# Fitting a minibinder around a tryptophan

A tryptophan sits in a loop of our target, a DUF1579 domain-containing protein from Micrococcales, beside a surface of strands carrying both greasy and charged side chains. Against this site we start with a helical minibinder of 93 residues. Every structure and binding effect described here is computed, and none is measured.

Target sequence: MNAQPILRLGFLLGTFEGIERMHASAWAPGGPAASVVVGRSEMNGDIVVQSYEQRRNGAASFRMFIVWMIHPDTGEVLHYGFDSAGFPADPPARGSWSGDKLTLVRVTPRGHSRLVVNEEPDGWAWSKSFRVRPEDDWSPVFDARFRIPGTADEQVDGG

Starting binder: SKAVEVYELIMNIYPKYDNMQLVEIFSFQLNGLNLKELEEVRKLFEKRKKEVSEKLKKDPGSYDLQFELALVRYALRLIAKLKKQKEEEEKAQ

Predicted starting complex, target first:
Amino acid sequence: MNAQPILRLGFLLGTFEGIERMHASAWAPGGPAASVVVGRSEMNGDIVVQSYEQRRNGAASFRMFIVWMIHPDTGEVLHYGFDSAGFPADPPARGSWSGDKLTLVRVTPRGHSRLVVNEEPDGWAWSKSFRVRPEDDWSPVFDARFRIPGTADEQVDGG
Amino acid sequence: SKAVEVYELIMNIYPKYDNMQLVEIFSFQLNGLNLKELEEVRKLFEKRKKEVSEKLKKDPGSYDLQFELALVRYALRLIAKLKKQKEEEEKAQ
Repeated sequence: MNAQPILRLGFLLGTFEGIERMHASAWAPGGPAASVVVGRSEMNGDIVVQSYEQRRNGAASFRMFIVWMIHPDTGEVLHYGFDSAGFPADPPARGSWSGDKLTLVRVTPRGHSRLVVNEEPDGWAWSKSFRVRPEDDWSPVFDARFRIPGTADEQVDGG
Repeated sequence: SKAVEVYELIMNIYPKYDNMQLVEIFSFQLNGLNLKELEEVRKLFEKRKKEVSEKLKKDPGSYDLQFELALVRYALRLIAKLKKQKEEEEKAQ
């Protein structure tokens, strides 16, 4: 009887509000963003699906469907993303846990992206970096912290 | 023109950036254009959309062409949104 590796992704389940930062690039200053992400277990617990929506300046700026699964032969965590801009589906990001940190890398014809995900006491966080060539340093793209909505509002005196 | 400069910038740099970075760059660069410039750049992206669509008919599996078509379509959707937003802002003044 093995622990199911997919259960380590259970912290992604539920509804979360994100506080985010897009990092500056040569062509845009970056800045703050907000988001909502909803994670669900699907296919009898075999996968985790997330619906992600980023908002900038009061309007939706980017949406994504995400599928998480465990490779049945290697035990790698796989991350598939499908965005609202309609960019072609890329290969999955692949990776594994090191302590409480999940690090995945996606290799595409345009470059590499790295996703780092951490569980936190009242939510979770993730960050994304990008490089054009495998010998380049990673450039930060984006980071976010996600929290369960309304938990602070439910906290009352004497409780 | 400023519209041509923004169009050429986007079309020259997009292979070097992550998808989320591209969305951010589009938002910043296109939002800096006024209504006349937004219409001008819309025409440039519409022309490119037709060109890429024709090339895709001859090479439908091309990742590069599929990506470029998606990029151009996204730009057109954002331009439409920005034009509507700026038209409403002018009426509110």

The tryptophan is the target's W27. In the starting model, the binder's first two helices and the loop between them gather around it, while helix 4 lies against the target's F87 and R110. Each round mutates the binder and compares the result with the baseline, the best design so far.

## 1. Positions 28 and 29

Does F28→I + Q29→M leave the predicted affinity intact? No, it drops sharply. In helix 2, F28 rests on the target's A28 and P29, and Q29 hydrogen-bonds to the backbone of target W27. The variant cannot be placed on the target with confidence, so we have no new contacts to explain the loss. The starting design remains the baseline.

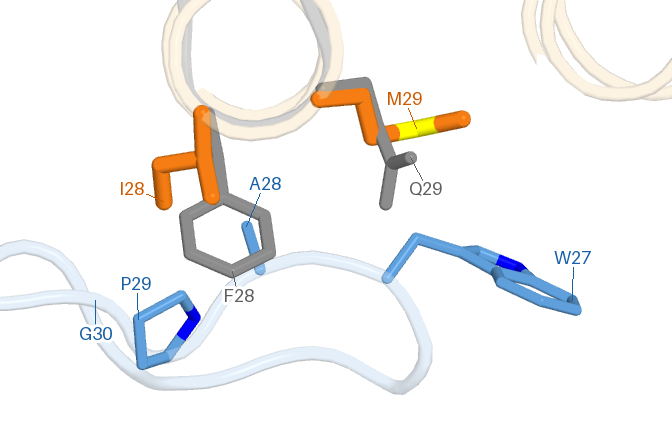
F28→I + Q29→M laid onto the earlier pose near target W27, A28 and P29, with old side chains gray, new ones orange and target residues blue. Only one of the repeated predictions is pictured each time, with dashes for its possible hydrogen bonds; the text goes by what most predictions agree on, which may be fewer bonds.

## 2. Positions 13 and 17

Is the target predicted to be bound less tightly after I13→L + Y17→F? Yes, less tightly. Both positions, in helix 1 and the following loop, still lean on target W27. Phenylalanine, however, lacks the hydroxyl of Y17, and the hydrogen bond to W27 disappears. That may be the cost, though the leucine could contribute. Neither mutation stays.

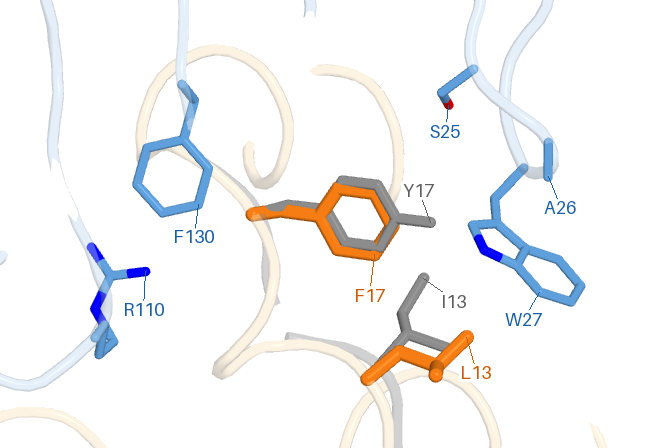
I13→L + Y17→F beside target W27 and R110.

## 3. Positions 24 and 74

Is the modelled interaction likely to be reinforced by E24→M + Y74→G? No, it is likely undermined, and badly. In helix 2, methionine trades a salt bridge with target R56 for greasy contact with target F62 and F142. In helix 4, glycine hardly reaches target A85, where the tyrosine used to rest. The whole pose shifts, and binder Y17 loses its hydrogen bond to target W27. Glycine tends to destabilize helices, making it a plausible culprit, but the two effects are entangled. The baseline stands.

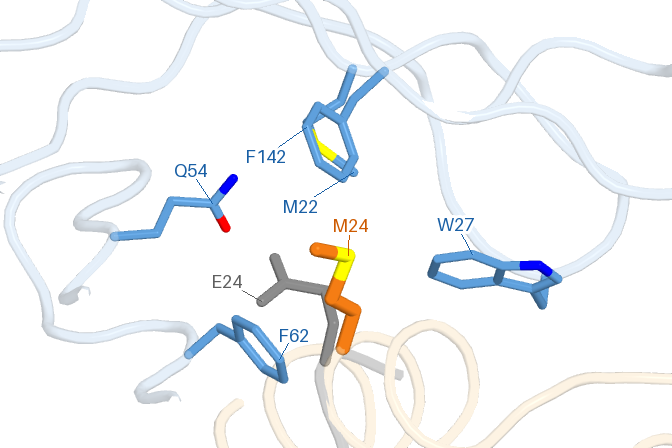
E24→M near target M22, F62 and F142, with the old binder laid onto the new pose.

## 4. Positions 14 and 17

Where does the prediction put Y14→E + Y17→W: stronger binder, weaker binder, or no change? Weaker binder. Y14, in helix 1, grazes target R110, and glutamate finds no lasting partner. The bulkier W17 touches target S25 and W27 but loses the hydrogen bond to W27. Binder I13 also comes off W27, and binder Y63 loses its bond to target D90. The larger ring may fit poorly here. We drop the pair.

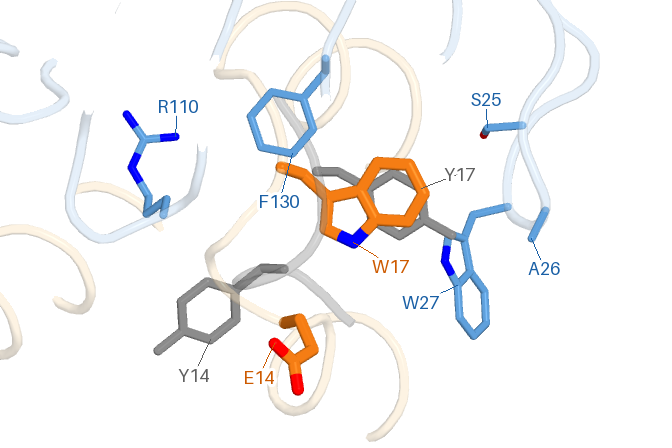
Y14→E + Y17→W near target S25, W27 and R110.

## 5. Positions 9 and 64

Does the predicted affinity survive L9→P + D64→L intact? It actually increases. Proline in helix 1 touches target W27, as leucine did. In helix 4, an aspartate with no steady partner becomes a leucine that brushes target P109 and R110, while binder R77 loses a bond to the backbone of target S84. These small changes do not readily explain the gain, especially as proline usually strains a helix. Both mutations enter the baseline.

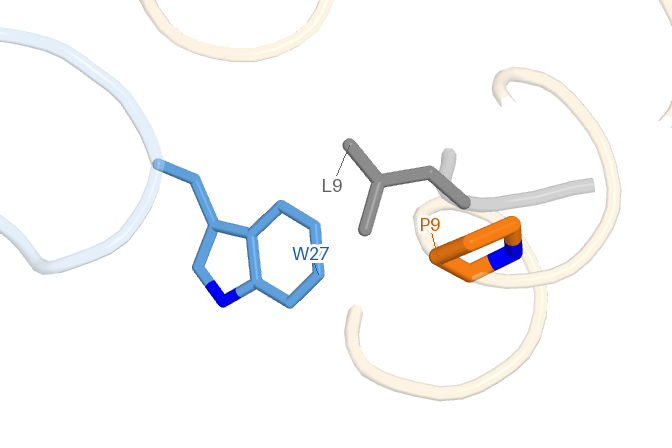
L9→P beside target W27.

## 6. Positions 63 and 71

Should we expect the target to be held less tightly after Y63→R + L71→I? Yes, less tightly. Both sit in helix 4, where I71 keeps the leucine's contact with target F87. Y63 lies against target P109 and R110 and hydrogen-bonds to target D90, whereas arginine only skims target A89 and P109 and forms no salt bridge with D90. Losing the ring and its hydroxyl is the likelier cause, so far as the contacts show. The baseline is unchanged.

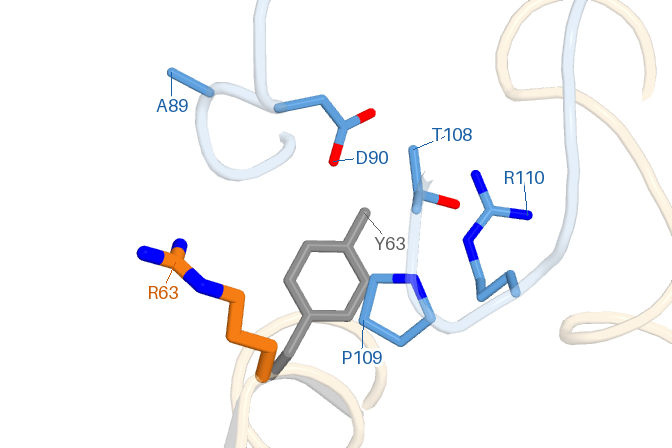
Y63→R near target A89, D90, P109 and R110.

## 7. Positions 28 and 77

Is F28→V + R77→N likely to strengthen the computed interaction? No, it is likely left about as is. Valine still covers target A28 and P29, so this spot seems not to need a ring. In helix 4, asparagine gives up the arginine's hydrogen bond to the backbone of target A85, with no evident net cost. Without a gain, neither is kept.

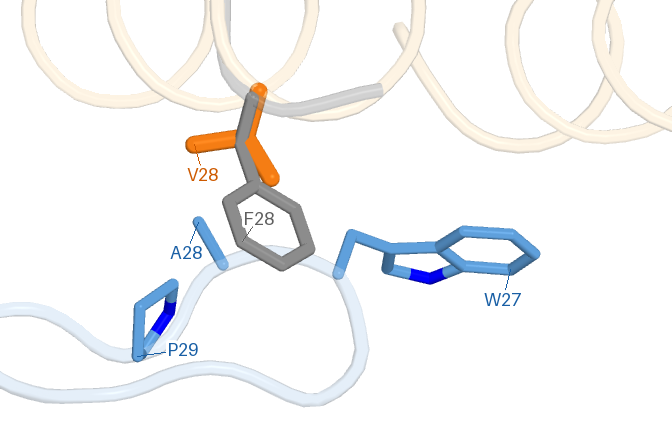
F28→V beside target W27, A28 and P29.

## 8. Positions 4 and 24

Which bin does V4→K + E24→D fall into: stronger, weaker, or unchanged? Essentially unchanged, by prediction. Position 4, in helix 1, makes no steady target contact either way. The shorter D24 touches target M22 instead of A28 and still forms the salt bridge with target R56. We stay with the baseline.

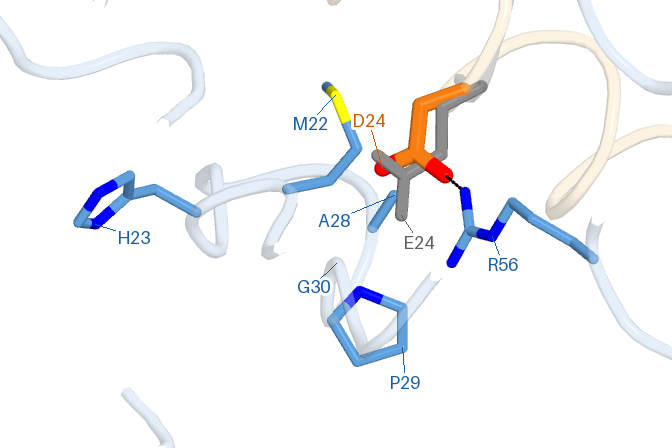
E24→D near target M22, A28 and R56.

## 9. Positions 13 and 24

Does I13→N + E24→W preserve the predicted affinity? Yes, it is roughly intact. N13 still lies against target W27. W24 gives up the salt bridge, but spreads over target M22, G31 and R56 and hydrogen-bonds to the backbone of target P29. Either these contacts compensate or the bridge matters little, which also cautions against blaming round 3 on its loss alone. The pair is not carried forward.

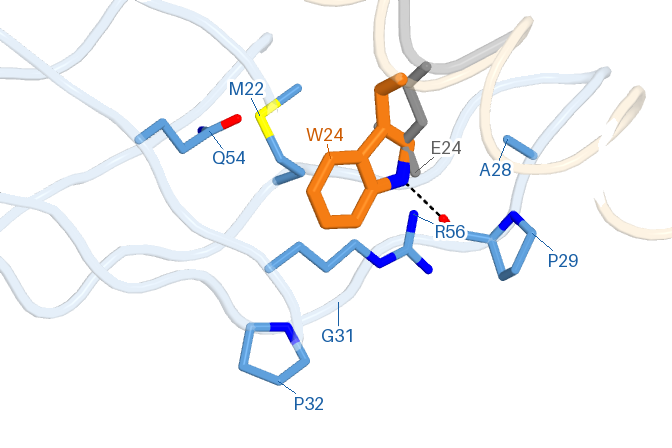
E24→W among target M22, P29, G31 and R56.

## 10. Positions 24 and 29

Will the modelled grip on the target loosen after E24→D + Q29→K? No, it is about equally tight. D24 again pairs with target R56. Lysine loses the glutamine's bond to the backbone of target W27 and rests against that residue instead. Positions 28 and 29 have now each tolerated a replacement, so the loss in round 1 may be specific to those substitutions or their combination. The baseline holds.

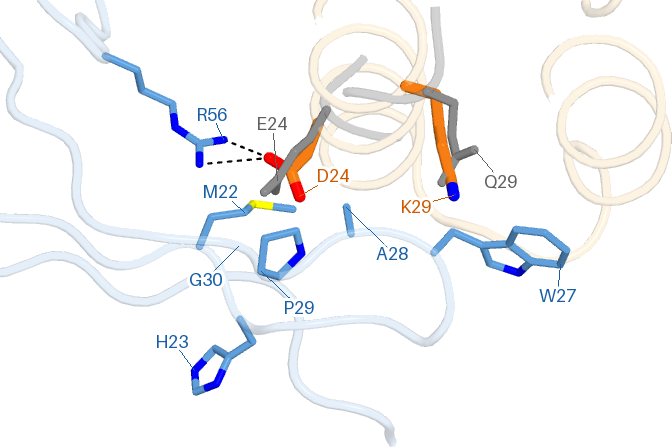
E24→D + Q29→K near target M22, W27 and R56.

## 11. Positions 18 and 19

Is D18→M + N19→F expected to reinforce the interaction? No, it is expected to undermine it severely. D18, in the loop before helix 2, forms a salt bridge with target K128 and touches target F130 and V141. N19 begins that helix, resting on target F87 and hydrogen-bonding to target R110. With both made hydrophobic, no reliable pose emerges. Plausibly the target's charged groups need polar partners here. Both mutations are discarded.

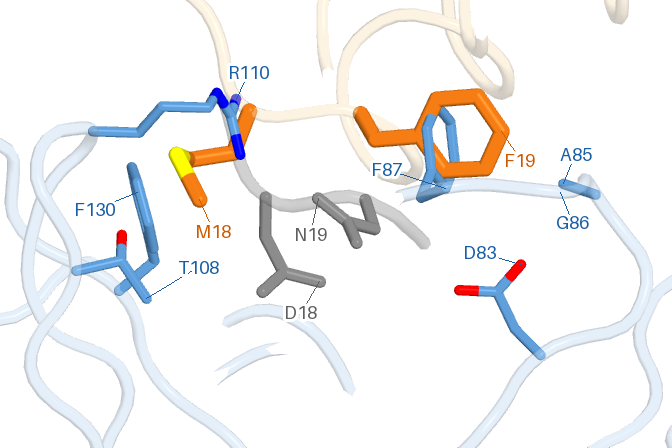
D18→M + N19→F laid onto the earlier pose near target D83, F87, R110 and F130.

## 12. Positions 19 and 25

Stronger, weaker, or no change: what is predicted for N19→D + I25→E? A much weaker binder. D19 gains a salt bridge with target K128, but loses the bond to target R110 and brings negative charge close to target D83 and D90. In helix 2, E25 puts a carboxylate against target W27 where a greasy isoleucine sat, and binder P9 loses touch with W27. Repulsion and a poorly placed charge could both contribute. Neither mutation stays.

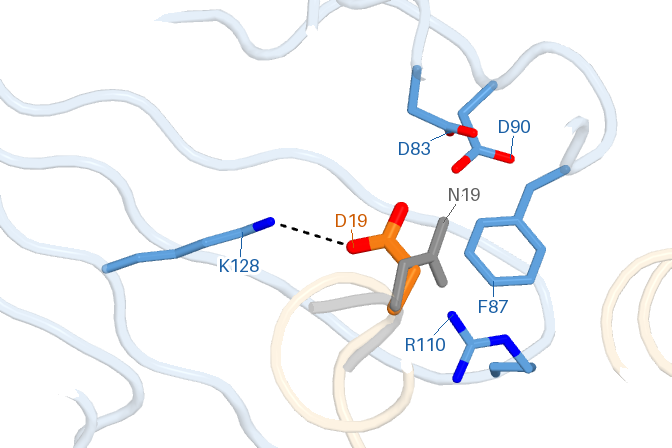
N19→D among target D83, F87, D90, R110 and K128.

## 13. Positions 14 and 17 again

Does Y14→K + Y17→L leave the computed affinity intact? No, it falls a long way. Y14 now has a backbone hydrogen bond to target R110, which K14 merely grazes. L17 keeps its own backbone bond to R110 but no longer rests on target W27. Every variant lacking Y17 has fared worse, suggesting that tyrosine fits particularly well, although each carried a second mutation. We keep the baseline.

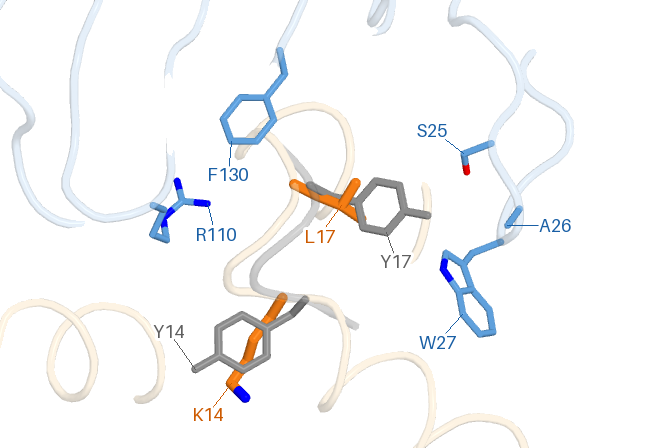
Y14→K + Y17→L near target W27 and R110.

## 14. Positions 15 and 16

Will the target be bound less tightly in the model after P15→N + K16→S? No, more tightly. At the end of helix 1, proline barely reaches target R110, while asparagine hydrogen-bonds to it. Serine, like lysine, only brushes target F130 and V132, and binder Y63 gains contact with target T108. The new bond may help, as may removing a proline from the helix or a positive charge from this region. The pair joins the baseline.

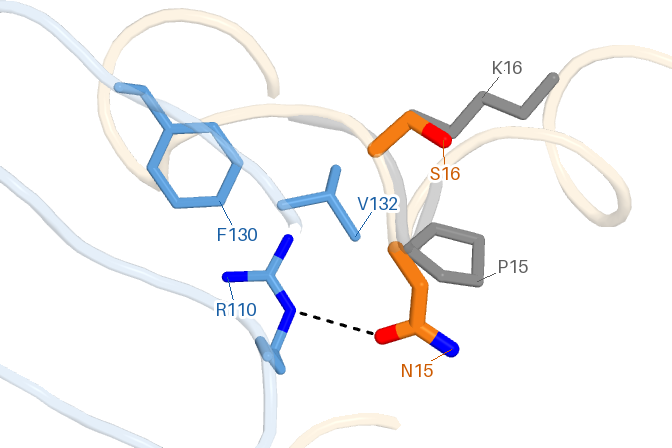
P15→N + K16→S near target R110, F130 and V132.

## 15. Positions 14 and 24

Is Y14→A + E24→D likely to reinforce the predicted interaction? No, it likely stays much the same. A14 retains the backbone bond to target R110, which needs no ring. D24 keeps target R56 as a partner but lets go of target A28 and G30. Binder N15 also loses its bond to R110, casting doubt on that bond as the whole explanation for round 14. Neither mutation is adopted.

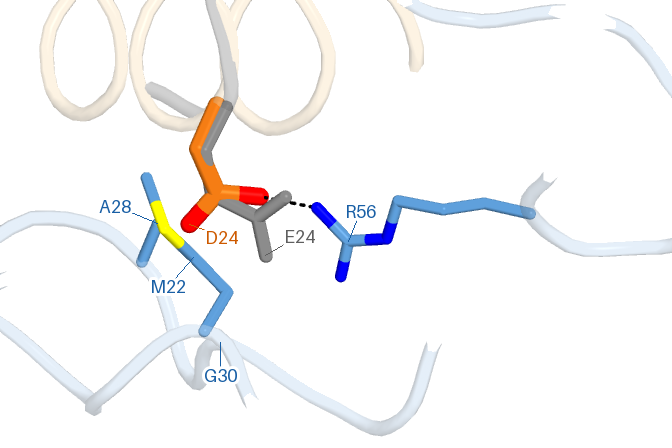
E24→D near target M22, A28, G30 and R56.

## 16. Positions 4 and 12

How does the prediction sort V4→K + N12→D: stronger, weaker, or no change? No real change. Neither helix 1 position has a steady target partner before or after, which probably explains why the new charges are tolerated. Binder E24 loses contact with target A28 and G30 without apparent cost. The baseline stands.

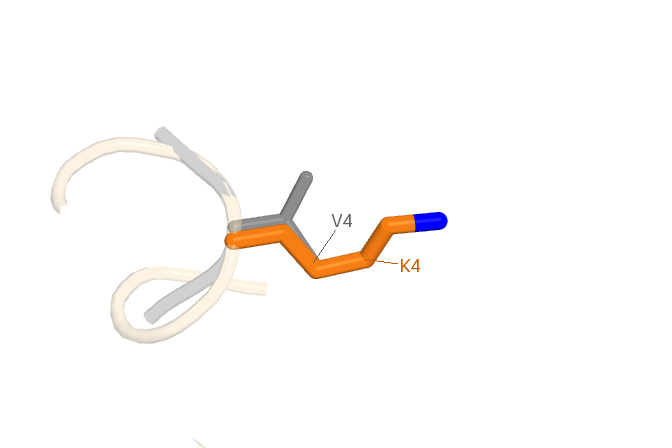
V4→K, with no target residue close enough to be drawn.

## 17. Positions 71 and 74

Is the predicted affinity intact after L71→Y + Y74→F? No, it drops. In helix 4, Y71 still rests on target F87 and F74 on target A85. The contacts do not explain the loss, and the pair is set aside.

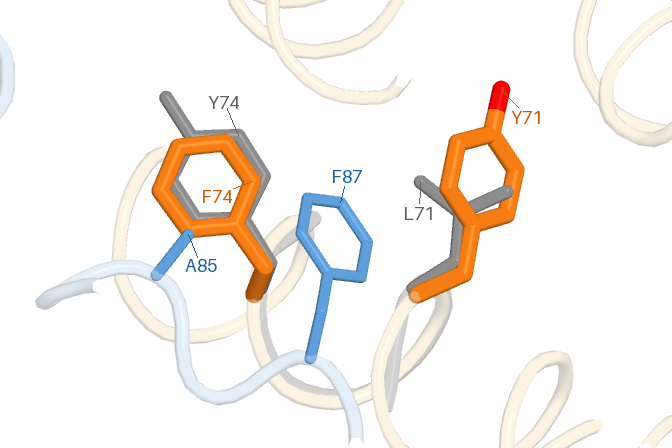
L71→Y + Y74→F beside target A85 and F87.

## What this target wants

The best design comes from round 14 and carries L9→P + P15→N + K16→S + D64→L. Its interface is modelled confidently, and it is predicted to bind better than the start.

Its sequence: SKAVEVYEPIMNIYNSYDNMQLVEIFSFQLNGLNLKELEEVRKLFEKRKKEVSEKLKKDPGSYLLQFELALVRYALRLIAKLKKQKEEEEKAQ

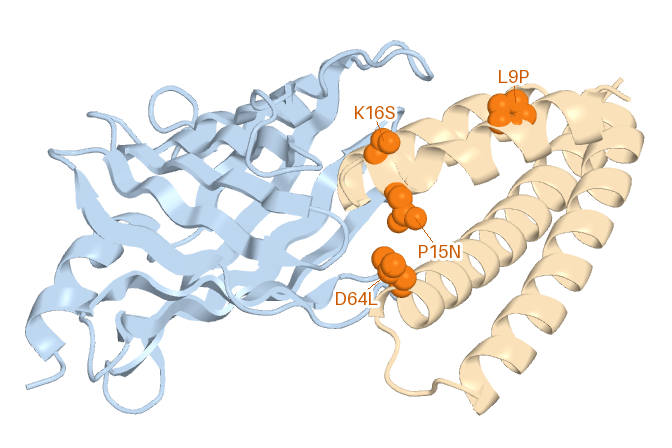
The final complex, with the target pale blue, the binder pale orange and side chains that differ from the start as orange spheres.

The predictions favor a snug, largely nonpolar surround for target W27, supplied by binder positions 9, 13, 17 and 25, with tyrosine at 17 adding a hydrogen bond. Next door they favor polar residues: binder D18 against target K128, and a neutral N19 that bonds to target R110 without crowding the target's aspartates with like charge. Binder M20 and V23, never varied, cover the greasy patch around target F62.

On helix 4, the predictions favor tyrosine at 63 beside target D90, leucine at 71 joining binder F67 on target F87, and tyrosine at 74 over target A85. Binder positions 4, 12, 14, 24, 28, 29 and 77 each tolerate at least some substitution.

Because the mutations came in pairs, individual blame is inferred. Still, the predictions argue against replacing Y17 or Y63, making 18 and 19 hydrophobic, placing acids at 19 and 25, or putting glycine at 74.